Mutating a minibinder against ribose 5-phosphate isomerase B

The target is ribose 5-phosphate isomerase B from Pseudomonadota: MNWVLASDHAGVNLKKALLAYLEEHGHFAHDLGVENENESADYPDPADSAVEALLKGGADMGILVCGTGLGVSMRANRYKGIRATLLTDEFSAKAAKEHSNANVLCFGERITTEADALKYLQTFLENTFEGGRHQKRLDKLDAPLVTEE

The starting minibinder, and first parent sequence, is: SLVSELIRYVEELMKAEIKDYVPILKEVYKLIEKIRKLGLAEGELGGVEFGANIVLDEALKRPNNPKQAKRNVKRMMKYAKQLEKAVEEALAQ

The two are predicted to dock like this:
């Protein structure tokens, strides 16, 4: 699969480990920044970069990393067609694929160790979207919002 | 070979300044289409095309900050070499 990864300055090291894992497992991946911990970024900016690559640039999947993963997930989910999920344990990693068919995986470098993040990514990749009632729920998720005109 | 020619254009990207990426990428896309017609290593070819798309987007949007684009050209080269190996293996069968 074709992946894009982005982070703020707090997420750089974990992002690089996740990128290396994807390449080692036969994926194609590109890093959209930031490059190092000294390059400050406001988390909406890396989230926007990754989402644009998914919606326009031919990426299949995205990874977003910040200190907690919360802000990047909230920003990414403002875009139609994006299903961003924060992976915090094996159960959420499995459900992100099986139930939510997520296309953006979010991590918090301050809350998830590198070893655990790689394990959650592996769990996500090893599972399959279940469809059925989960697809019906995703169709409702994607329906126009009650406040949209 | 077509893949060796593709690799030479990616080498040209690695040496070029970002302002010169677009004409080089046009030649890369032409070669990708020719290689696609061989019907070999389609996954690896898709990875190279994906890399070209990322680099093009970076060149158009951030021409005054080329550091990210250069790193992604290096990854594109890595994937182009994987494509070369995959095509050679397919032809050896």
């Amino acid at each position: 699969m074709n992946w894009v990864l982005a982070s703020d300055h707090a997420g750089v090291n974990l992002k690089k480990a996740l990128l290396a894992y994807l390449e080692e497992h036969g994926h194609f991946a590109h890093d959209l920044g930031v490059e190092n911990e000294n390059e400050s970024a406001d988390y909406p900016d890396p989230a926007d970069s990754a989402v644009e690559a998914l919606l326009k640039g031919g990426a299949d999947m995205g990874i977003l990393v910040c200190g907690t993963g919360l802000g990047v997930s909230m920003r990414a989910n403002r875009y139609k067609g994006i299903r961003a999920t924060l992976l915090t344990d094996e159960f959420s990693a499995k459900a992100a694929k099986e139930h939510s068919n997520a296309n953006v995986l979010c991590f918090g470098e301050r809350i998830t160790t590198e070893a655990d993040a790689l394990k959650y990514l592996q769990t996500f990749l090893e599972n399959t979207f279940e469809g059925g009632r989960h697809q019906k729920r995703l169709d409702k998720l994607d329906a126009p919002l009650v406040t949209e005109e | 070979s077509l893949v060796s020619e593709l690799i030479r254009y990616v080498e040209e990207l690695m040496k070029a300044e970002i302002k010169d990426y677009v004409p080089i990428l046009k030649e890369v896309y032409k070669l990708i289409e020719k290689i696609r017609k061989l019907g070999l290593a389609e996954g690896e070819l898709g990875g190279v095309e994906f890399g070209a798309n990322i680099v093009l987007d970076e060149a158009l949007k951030r021409p005054n900050n080329p550091k990210q684009a250069k790193r992604n050209v290096k990854r594109m080269m890595k994937y182009a070499k994987q494509l070369e190996k995959a095509v050679e293996e397919a032809l050896a069968q």

All structures and binding effects here are predicted rather than measured, and they may be mistaken.

Q: The first design mutates the binder's glycine 43 to alanine and lysine 78 to asparagine. Gly43, in helix 3, grazes the target's Phe28, while Lys78, in helix 4, forms a salt bridge with the target's Glu23. Is predicted binding impaired?

A: Yes, severely. Ala43 still grazes Phe28, but Asn78 makes no lasting contact, and the binder's Tyr79 stops resting against Glu23. Losing the charge pair is a plausible cause, though the two mutations are not separated.

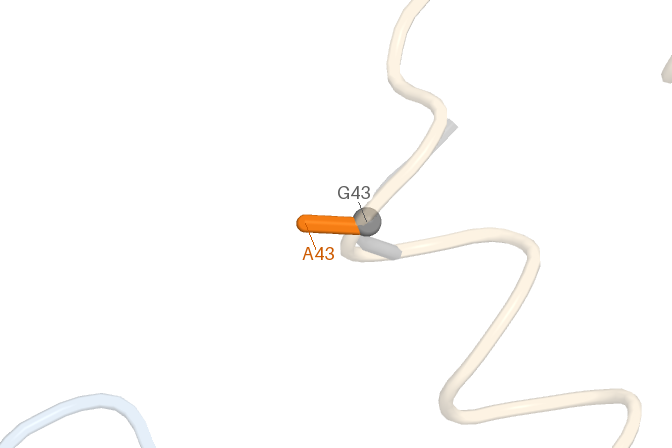
Glycine 43 to alanine, with the old residue in gray, the new in orange, and no target residue (blue in these close-ups) near enough to draw. The close-ups each come from a single predicted structure, whose polar contacts are dashed; the text goes by what most predictions agree on, which may be fewer bonds.

Q: The binder's Gly51, in helix 3, lightly touches the target's His30. Is the glycine 51 to tyrosine design predicted to bind more strongly or more weakly than the parent sequence?

A: Much more weakly. No reliable bound arrangement emerges. Glycine lets a helix lie very close to its partner, and there is probably no room here for an aromatic ring.

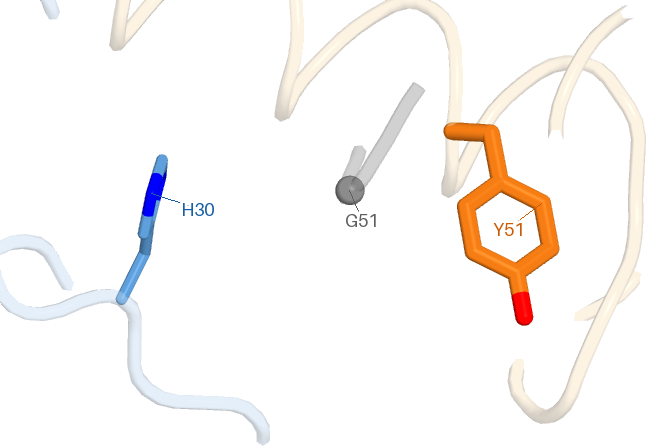
Glycine 51 to tyrosine, beside the target's His30.

Q: Lys61, in binder helix 3, forms a salt bridge with the target's Glu52. Should lysine 61 to tyrosine be considered a predicted downgrade?

A: No, it is essentially a lateral move, and the parent sequence stays. Tyr61 gives up the bridge and only brushes the target's Lys56, which suggests that this charge pair contributes little.

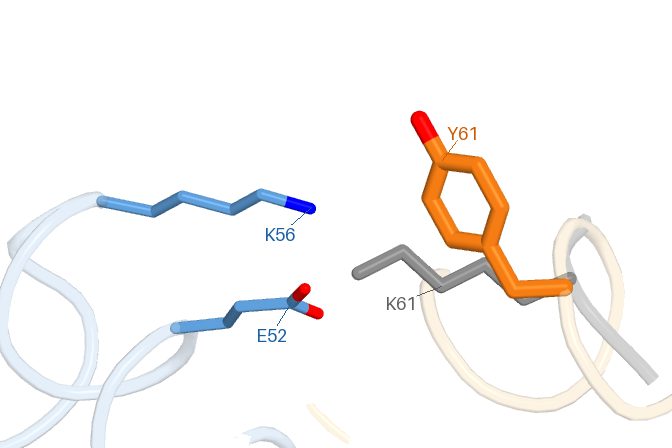
Lysine 61 to tyrosine, with the target's Glu52 and Lys56.

Q: Glu44, in binder helix 3, just reaches the target's Phe28. Does glutamate 44 to alanine impair modelled binding?

A: Yes, it is impaired. Ala44 keeps the faint contact, while the binder's Tyr79 no longer lies against the target's Glu23. The effect may be indirect, as the contacts at position 44 do not explain it.

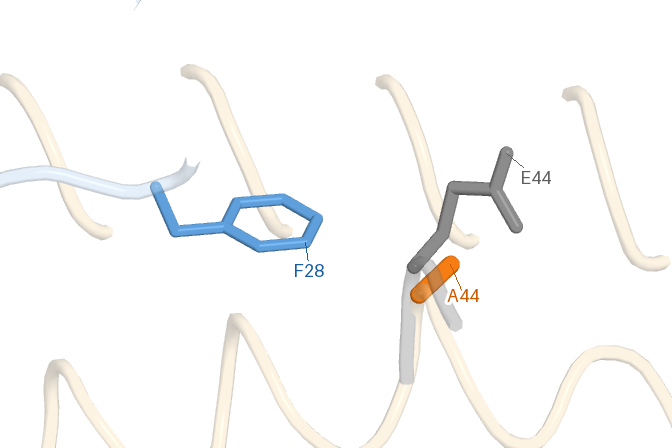
Glutamate 44 to alanine, near the target's Phe28.

Q: Gly47, in binder helix 3, skims the target's Asn2 and Phe28. Which better describes the glycine 47 to isoleucine design, a stronger predicted binder or a weaker one?

A: A far weaker one, with no trustworthy placement on the target. A branched side chain probably cannot fit where the helix passes so near the target's strands.

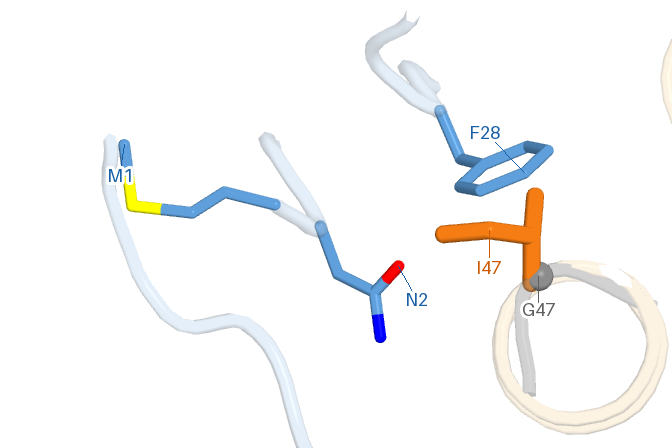
Glycine 47 to isoleucine, overlaid on the parent's pose, with the target's Met1, Asn2 and Phe28.

Q: Glu58, in binder helix 3, makes glancing contact with the target's Asp31 and Leu32. Is glutamate 58 to aspartate expected to be a downgrade?

A: Yes, a downgrade. Asp58 has no steady contact. The binder's Asn72 loses its packing against the target's His30 and its hydrogen bond to the Asp31 backbone, and Tyr79 loses its packing against Glu23. A shorter acid may offer too little nonpolar surface to reach Leu32.

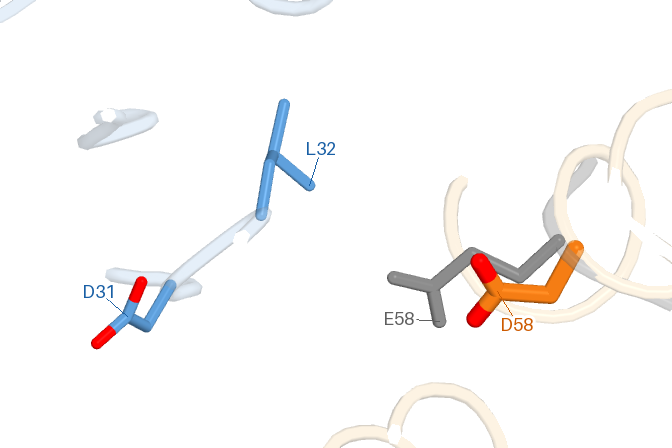
Glutamate 58 to aspartate, with the target's Asp31 and Leu32.

Q: The next design mutates the binder's glycine 47 to serine, again at the site skimming the target's Asn2 and Phe28. Is computed binding impaired?

A: Yes, greatly, and the complex cannot be modelled with confidence. Since small, polar serine fares like bulky isoleucine, the position seems to need glycine's lack of a side chain.

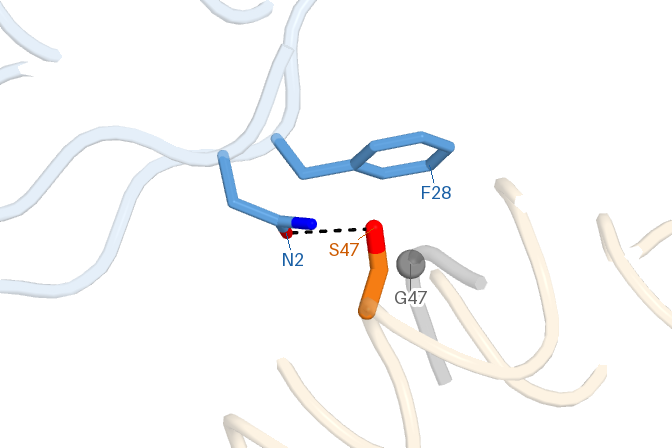
Glycine 47 to serine, with the target's Asn2 and Phe28.

Q: The binder's Lys78 pairs with the target's Glu23. Does lysine 78 to arginine give a stronger predicted binder than the parent sequence, or a weaker one?

A: A weaker one. Arg78 keeps the salt bridge, but neighboring Tyr79 loses its packing against Glu23. Charge alone appears insufficient, and the broader guanidinium group may fit this spot less well.

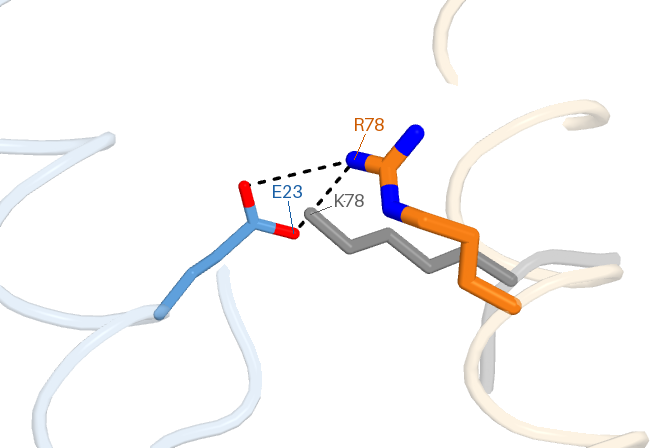
Lysine 78 to arginine, with the target's Glu23.

Q: One design combines asparagine 72 to alanine and tyrosine 79 to lysine, both in binder helix 4. Asn72 hydrogen-bonds to the target's His30 and Asp31 backbone. Tyr79 hydrogen-bonds to the target's Glu23 and Ala29 backbone, and lies against Glu23, Phe28 and His30. Do the predictions make this a downgrade?

A: Yes, a large one, leaving no dependable binding pose. Alanine has no side-chain hydrogen bonds to offer and lysine has no ring, so either mutation could be responsible.

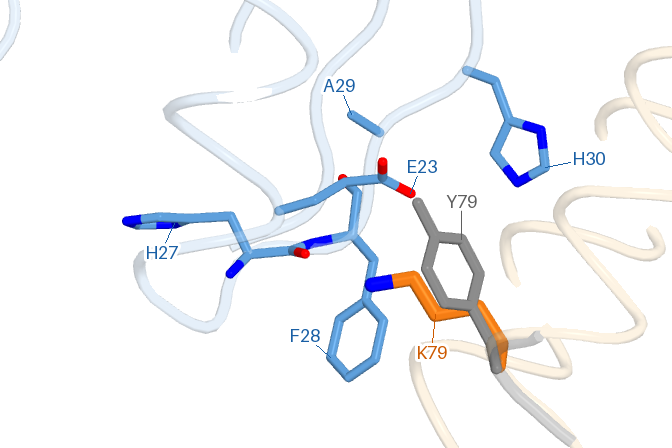
Tyrosine 79 to lysine, overlaid on the parent's pose, with the target's Glu23, Phe28, Ala29 and His30.

Q: Another design joins glutamate 58 to phenylalanine with lysine 61 to tyrosine. The binder's Glu58 grazes the target's Asp31 and Leu32, and Lys61 bridges to the target's Glu52. Is predicted binding impaired?

A: Not at all; it is enhanced, and this design becomes the parent sequence. Phe58 settles against Leu32, and Tyr61 brushes the target's Lys56. The binder's Phe50 gains contact with the target's Ala29, and Arg62 with Ser49, while Gln68 trades a backbone hydrogen bond at Leu32 for one at Asp31. Because Tyr61 alone is neutral, the gain probably comes from Phe58 covering a hydrophobic leucine.

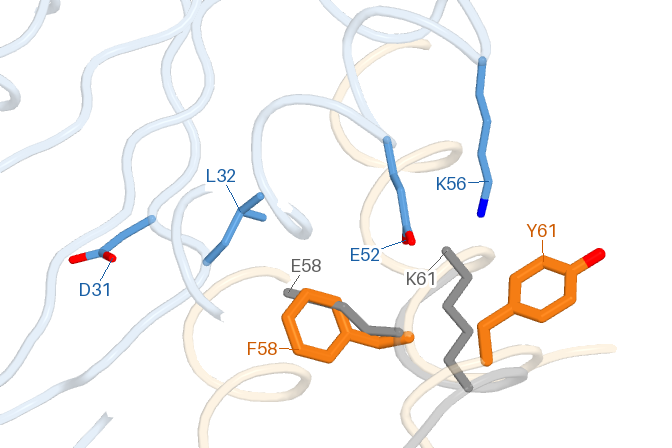
Glutamate 58 to phenylalanine and lysine 61 to tyrosine, with the target's Asp31, Leu32, Glu52 and Lys56.

Q: Arg75, in binder helix 4, lies against the target's Leu19 and His30 and now forms a salt bridge with Glu23. Is the arginine 75 to lysine design modelled as a stronger binder or a weaker one?

A: A stronger binder, and it becomes the parent sequence. Lys75 keeps the bridge and the His30 contact, and rests against Glu23 instead of Leu19. The binder's Phe50 loses contact with the target's Ala29, and Tyr79 with His30. The slimmer lysine may sit more comfortably beside Glu23.

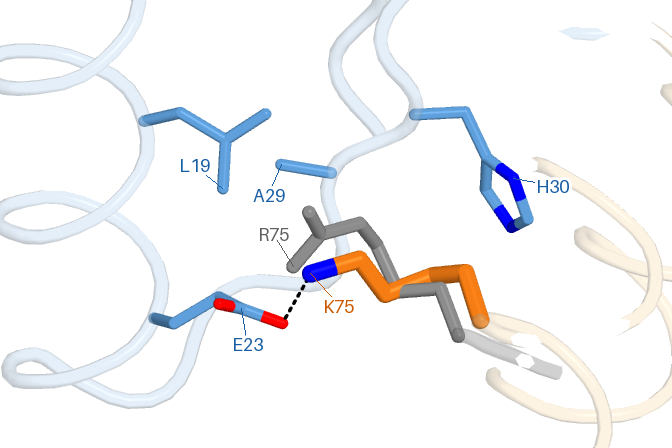
Arginine 75 to lysine, with the target's Leu19, Glu23, Ala29 and His30.

Q: The binder's Arg62, in a loop, hydrogen-bonds to the target's Ser49 and pairs with Glu52. Tyr79 bonds to the target's Glu23 and Ala29 backbone and touches Phe28. Is arginine 62 to aspartate with tyrosine 79 to phenylalanine a predicted downgrade?

A: Yes, a steep one, with no convincing docked structure. Aspartate would put a negative charge near Glu52, and phenylalanine lacks tyrosine's hydrogen-bonding hydroxyl. Both could contribute.

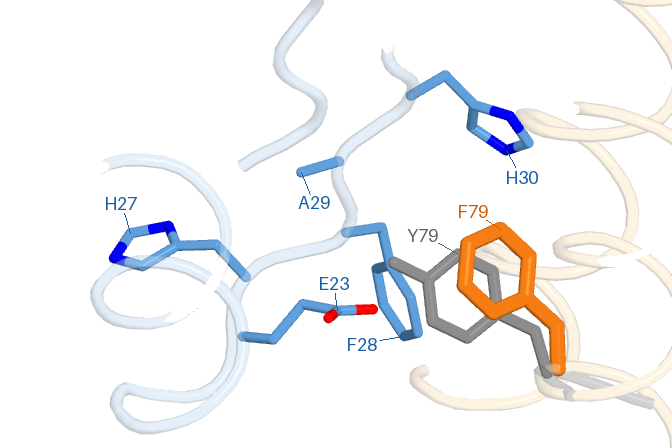
Tyrosine 79 to phenylalanine, overlaid on the parent's pose, with the target's Glu23, Phe28, Ala29 and His30.

Q: Asp57, in binder helix 3, sits near the target's Glu52 in the starting design and has no persistent contact in the parent sequence. Does aspartate 57 to phenylalanine impair expected binding?

A: No, it enhances it, and this design is the new parent sequence. Phe57 lies against the target's Glu52 and Ala53, although the binder's Arg62 loses its packing against Ser49. The ring probably helps by covering the target's helix while removing a negative charge from an acidic neighborhood.

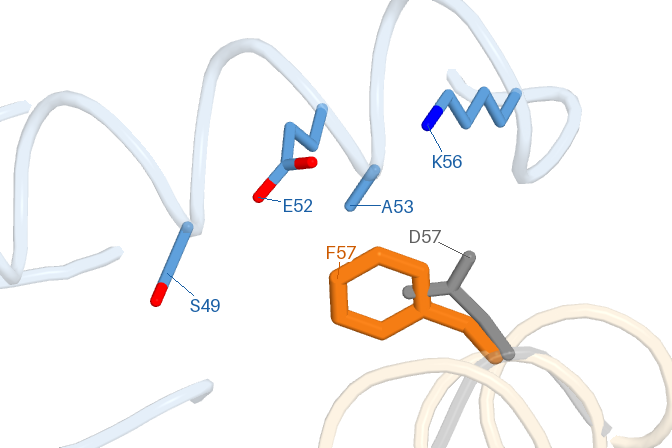
Aspartate 57 to phenylalanine, with the target's Ser49, Glu52, Ala53 and Lys56.

Q: The binder's Tyr61 now rests on the target's Lys56, and Tyr79 engages the target's Glu23, Phe28 and Ala29. Is a design with tyrosine 61 to tryptophan and tyrosine 79 to lysine predicted to be stronger or weaker?

A: Far weaker. Trp61 keeps the Lys56 contact, but Lys79 merely grazes Phe28. The binder's Lys75 gains a bond to the Ala29 backbone but loses its packing against Glu23, and Lys78 loses its salt bridge. These losses point toward position 79, without clearing the tryptophan.

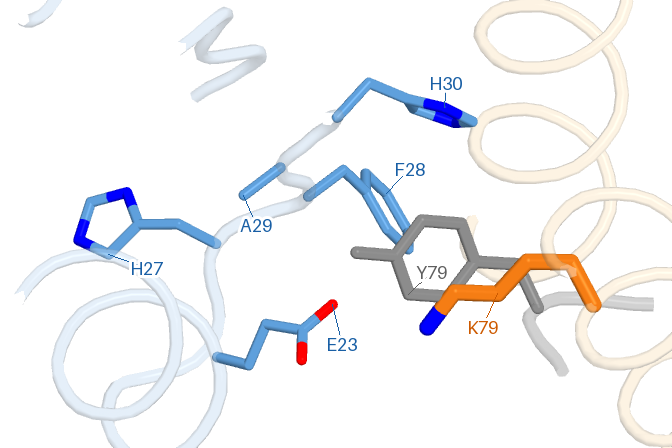
Tyrosine 79 to lysine, with the target's Glu23, His27, Phe28, Ala29 and His30.

Q: Phe50, in binder helix 3, nestles among the target's Asn2, Trp3, Val4, Phe28, His30, Gly58 and Ala59. Should phenylalanine 50 to glutamine count as a downgrade in predicted binding?

A: Yes, a major one. Gln50 hydrogen-bonds to the target's backbone at Gly57 and Ala59, but abandons Trp3, Val4, Phe28 and Gly58. Elsewhere, the binder's Ile54 gains contact with the target's Leu32, while Asn72 lets go of His30 and Lys75 no longer rests on Glu23. Polar bonds apparently cannot replace a ring filling this largely hydrophobic pocket.

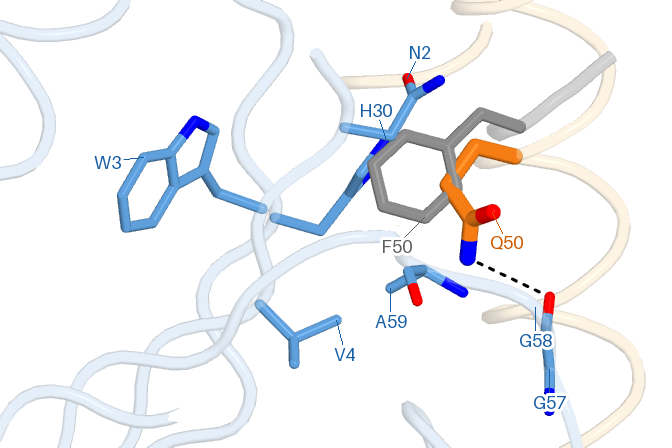
Phenylalanine 50 to glutamine, with the target's Asn2, Trp3, Val4, His30, Gly57 and Ala59.

Q: The binder's Lys75 contacts the target's Glu23 and His30, and Tyr79 bonds to Glu23 and the Ala29 backbone. Is modelled binding impaired by lysine 75 to arginine together with tyrosine 79 to phenylalanine?

A: Yes, badly. Arg75 keeps the salt bridge, regains the target's Leu19 and bonds to the Ala29 backbone. Phe79 touches Phe28 and His30 but makes no hydrogen bonds, and the binder's Phe50 loses the target's Val4. Arginine has already proved less favorable than lysine here, and the missing hydroxyl probably adds to the cost.

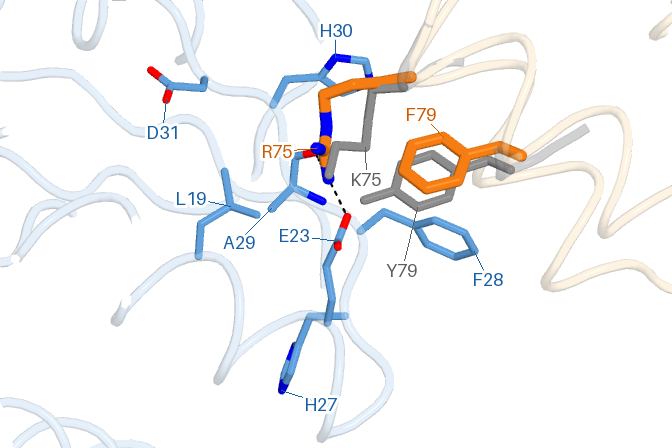
Lysine 75 to arginine and tyrosine 79 to phenylalanine, with the target's Leu19, Glu23, Phe28, Ala29 and His30.

Q: The binder's Gly43 grazes the target's Phe28. Which better describes the glycine 43 to lysine design, a stronger computed binder or a weaker one?

A: Neither; it is predicted to bind about equivalently, so the parent sequence stays. Lys43 rests on Phe28 and bonds to the target's Gly26 backbone, and the binder's Arg71 gains a salt bridge with the target's Glu39, all without clear benefit. The room available here suggests that the first design suffers mainly from losing Lys78.

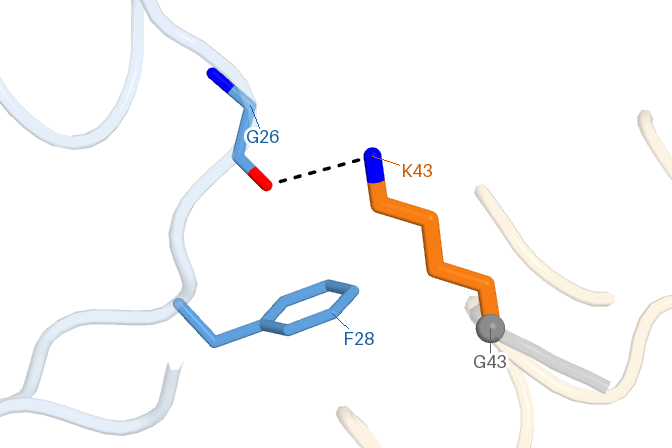
Glycine 43 to lysine, with the target's Gly26 and Phe28.

Q: In binder helix 3, Phe50 fills the pocket around the target's Trp3, Val4 and Phe28, and Asn53 touches the target's Gly57. Is phenylalanine 50 to glutamate with asparagine 53 to valine an expected downgrade?

A: Yes, a drastic one, and no credible pose is found. Burying a charge in that pocket is the likely problem, in keeping with the glutamine result, but valine's share is unknown.

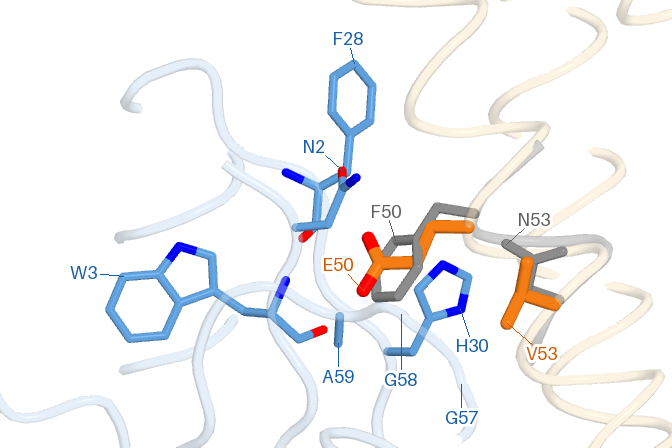
Phenylalanine 50 to glutamate and asparagine 53 to valine, with the target's Asn2, Trp3, Phe28, His30, Gly57 and Ala59.

The best design overall carries aspartate 57 to phenylalanine, glutamate 58 to phenylalanine, lysine 61 to tyrosine and arginine 75 to lysine. It is predicted to bind far better than the starting design, with a confidently modelled interface.

Its sequence is: SLVSELIRYVEELMKAEIKDYVPILKEVYKLIEKIRKLGLAEGELGGVEFGANIVLFFALYRPNNPKQAKRNVKKMMKYAKQLEKAVEEALAQ

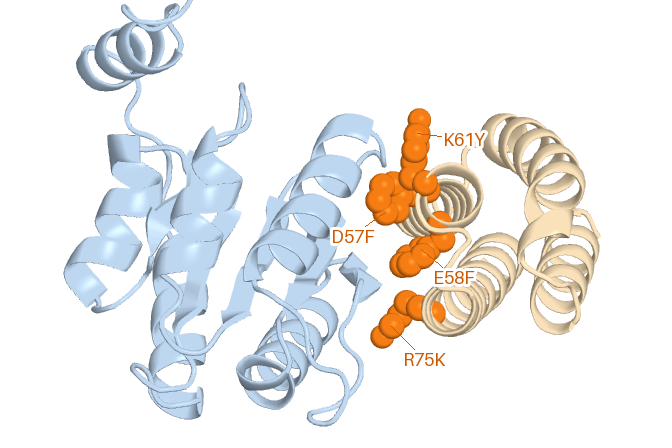
The final complex, with the target in pale blue, the binder in pale orange and the mutated side chains as orange spheres.

On binder helix 3, the predictions favor Phe50 in the pocket by the target's Trp3, Val4 and Phe28, Phe57 against the target's Glu52 and Ala53, and Phe58 against Leu32. They favor keeping glycine at 47 and 51, where space seems tight, while positions 43 and 61 are more forgiving.

On helix 4, they favor lysine over arginine at both 75 and 78, facing the target's Glu23. They also favor Tyr79, with its ring on Phe28 and its hydrogen bonds to Glu23 and Ala29, though it is only ever mutated alongside another residue. The same caveat applies to Asn72, which holds the target's His30 and Asp31, and to the loop's Arg62, which holds Ser49 and Glu52.

The changes to avoid, by these predictions, are polar residues at binder position 50, side chains at 47, bulk at 51, trimming Glu44 to alanine, acids at 57 and 58, and combinations that remove Tyr79.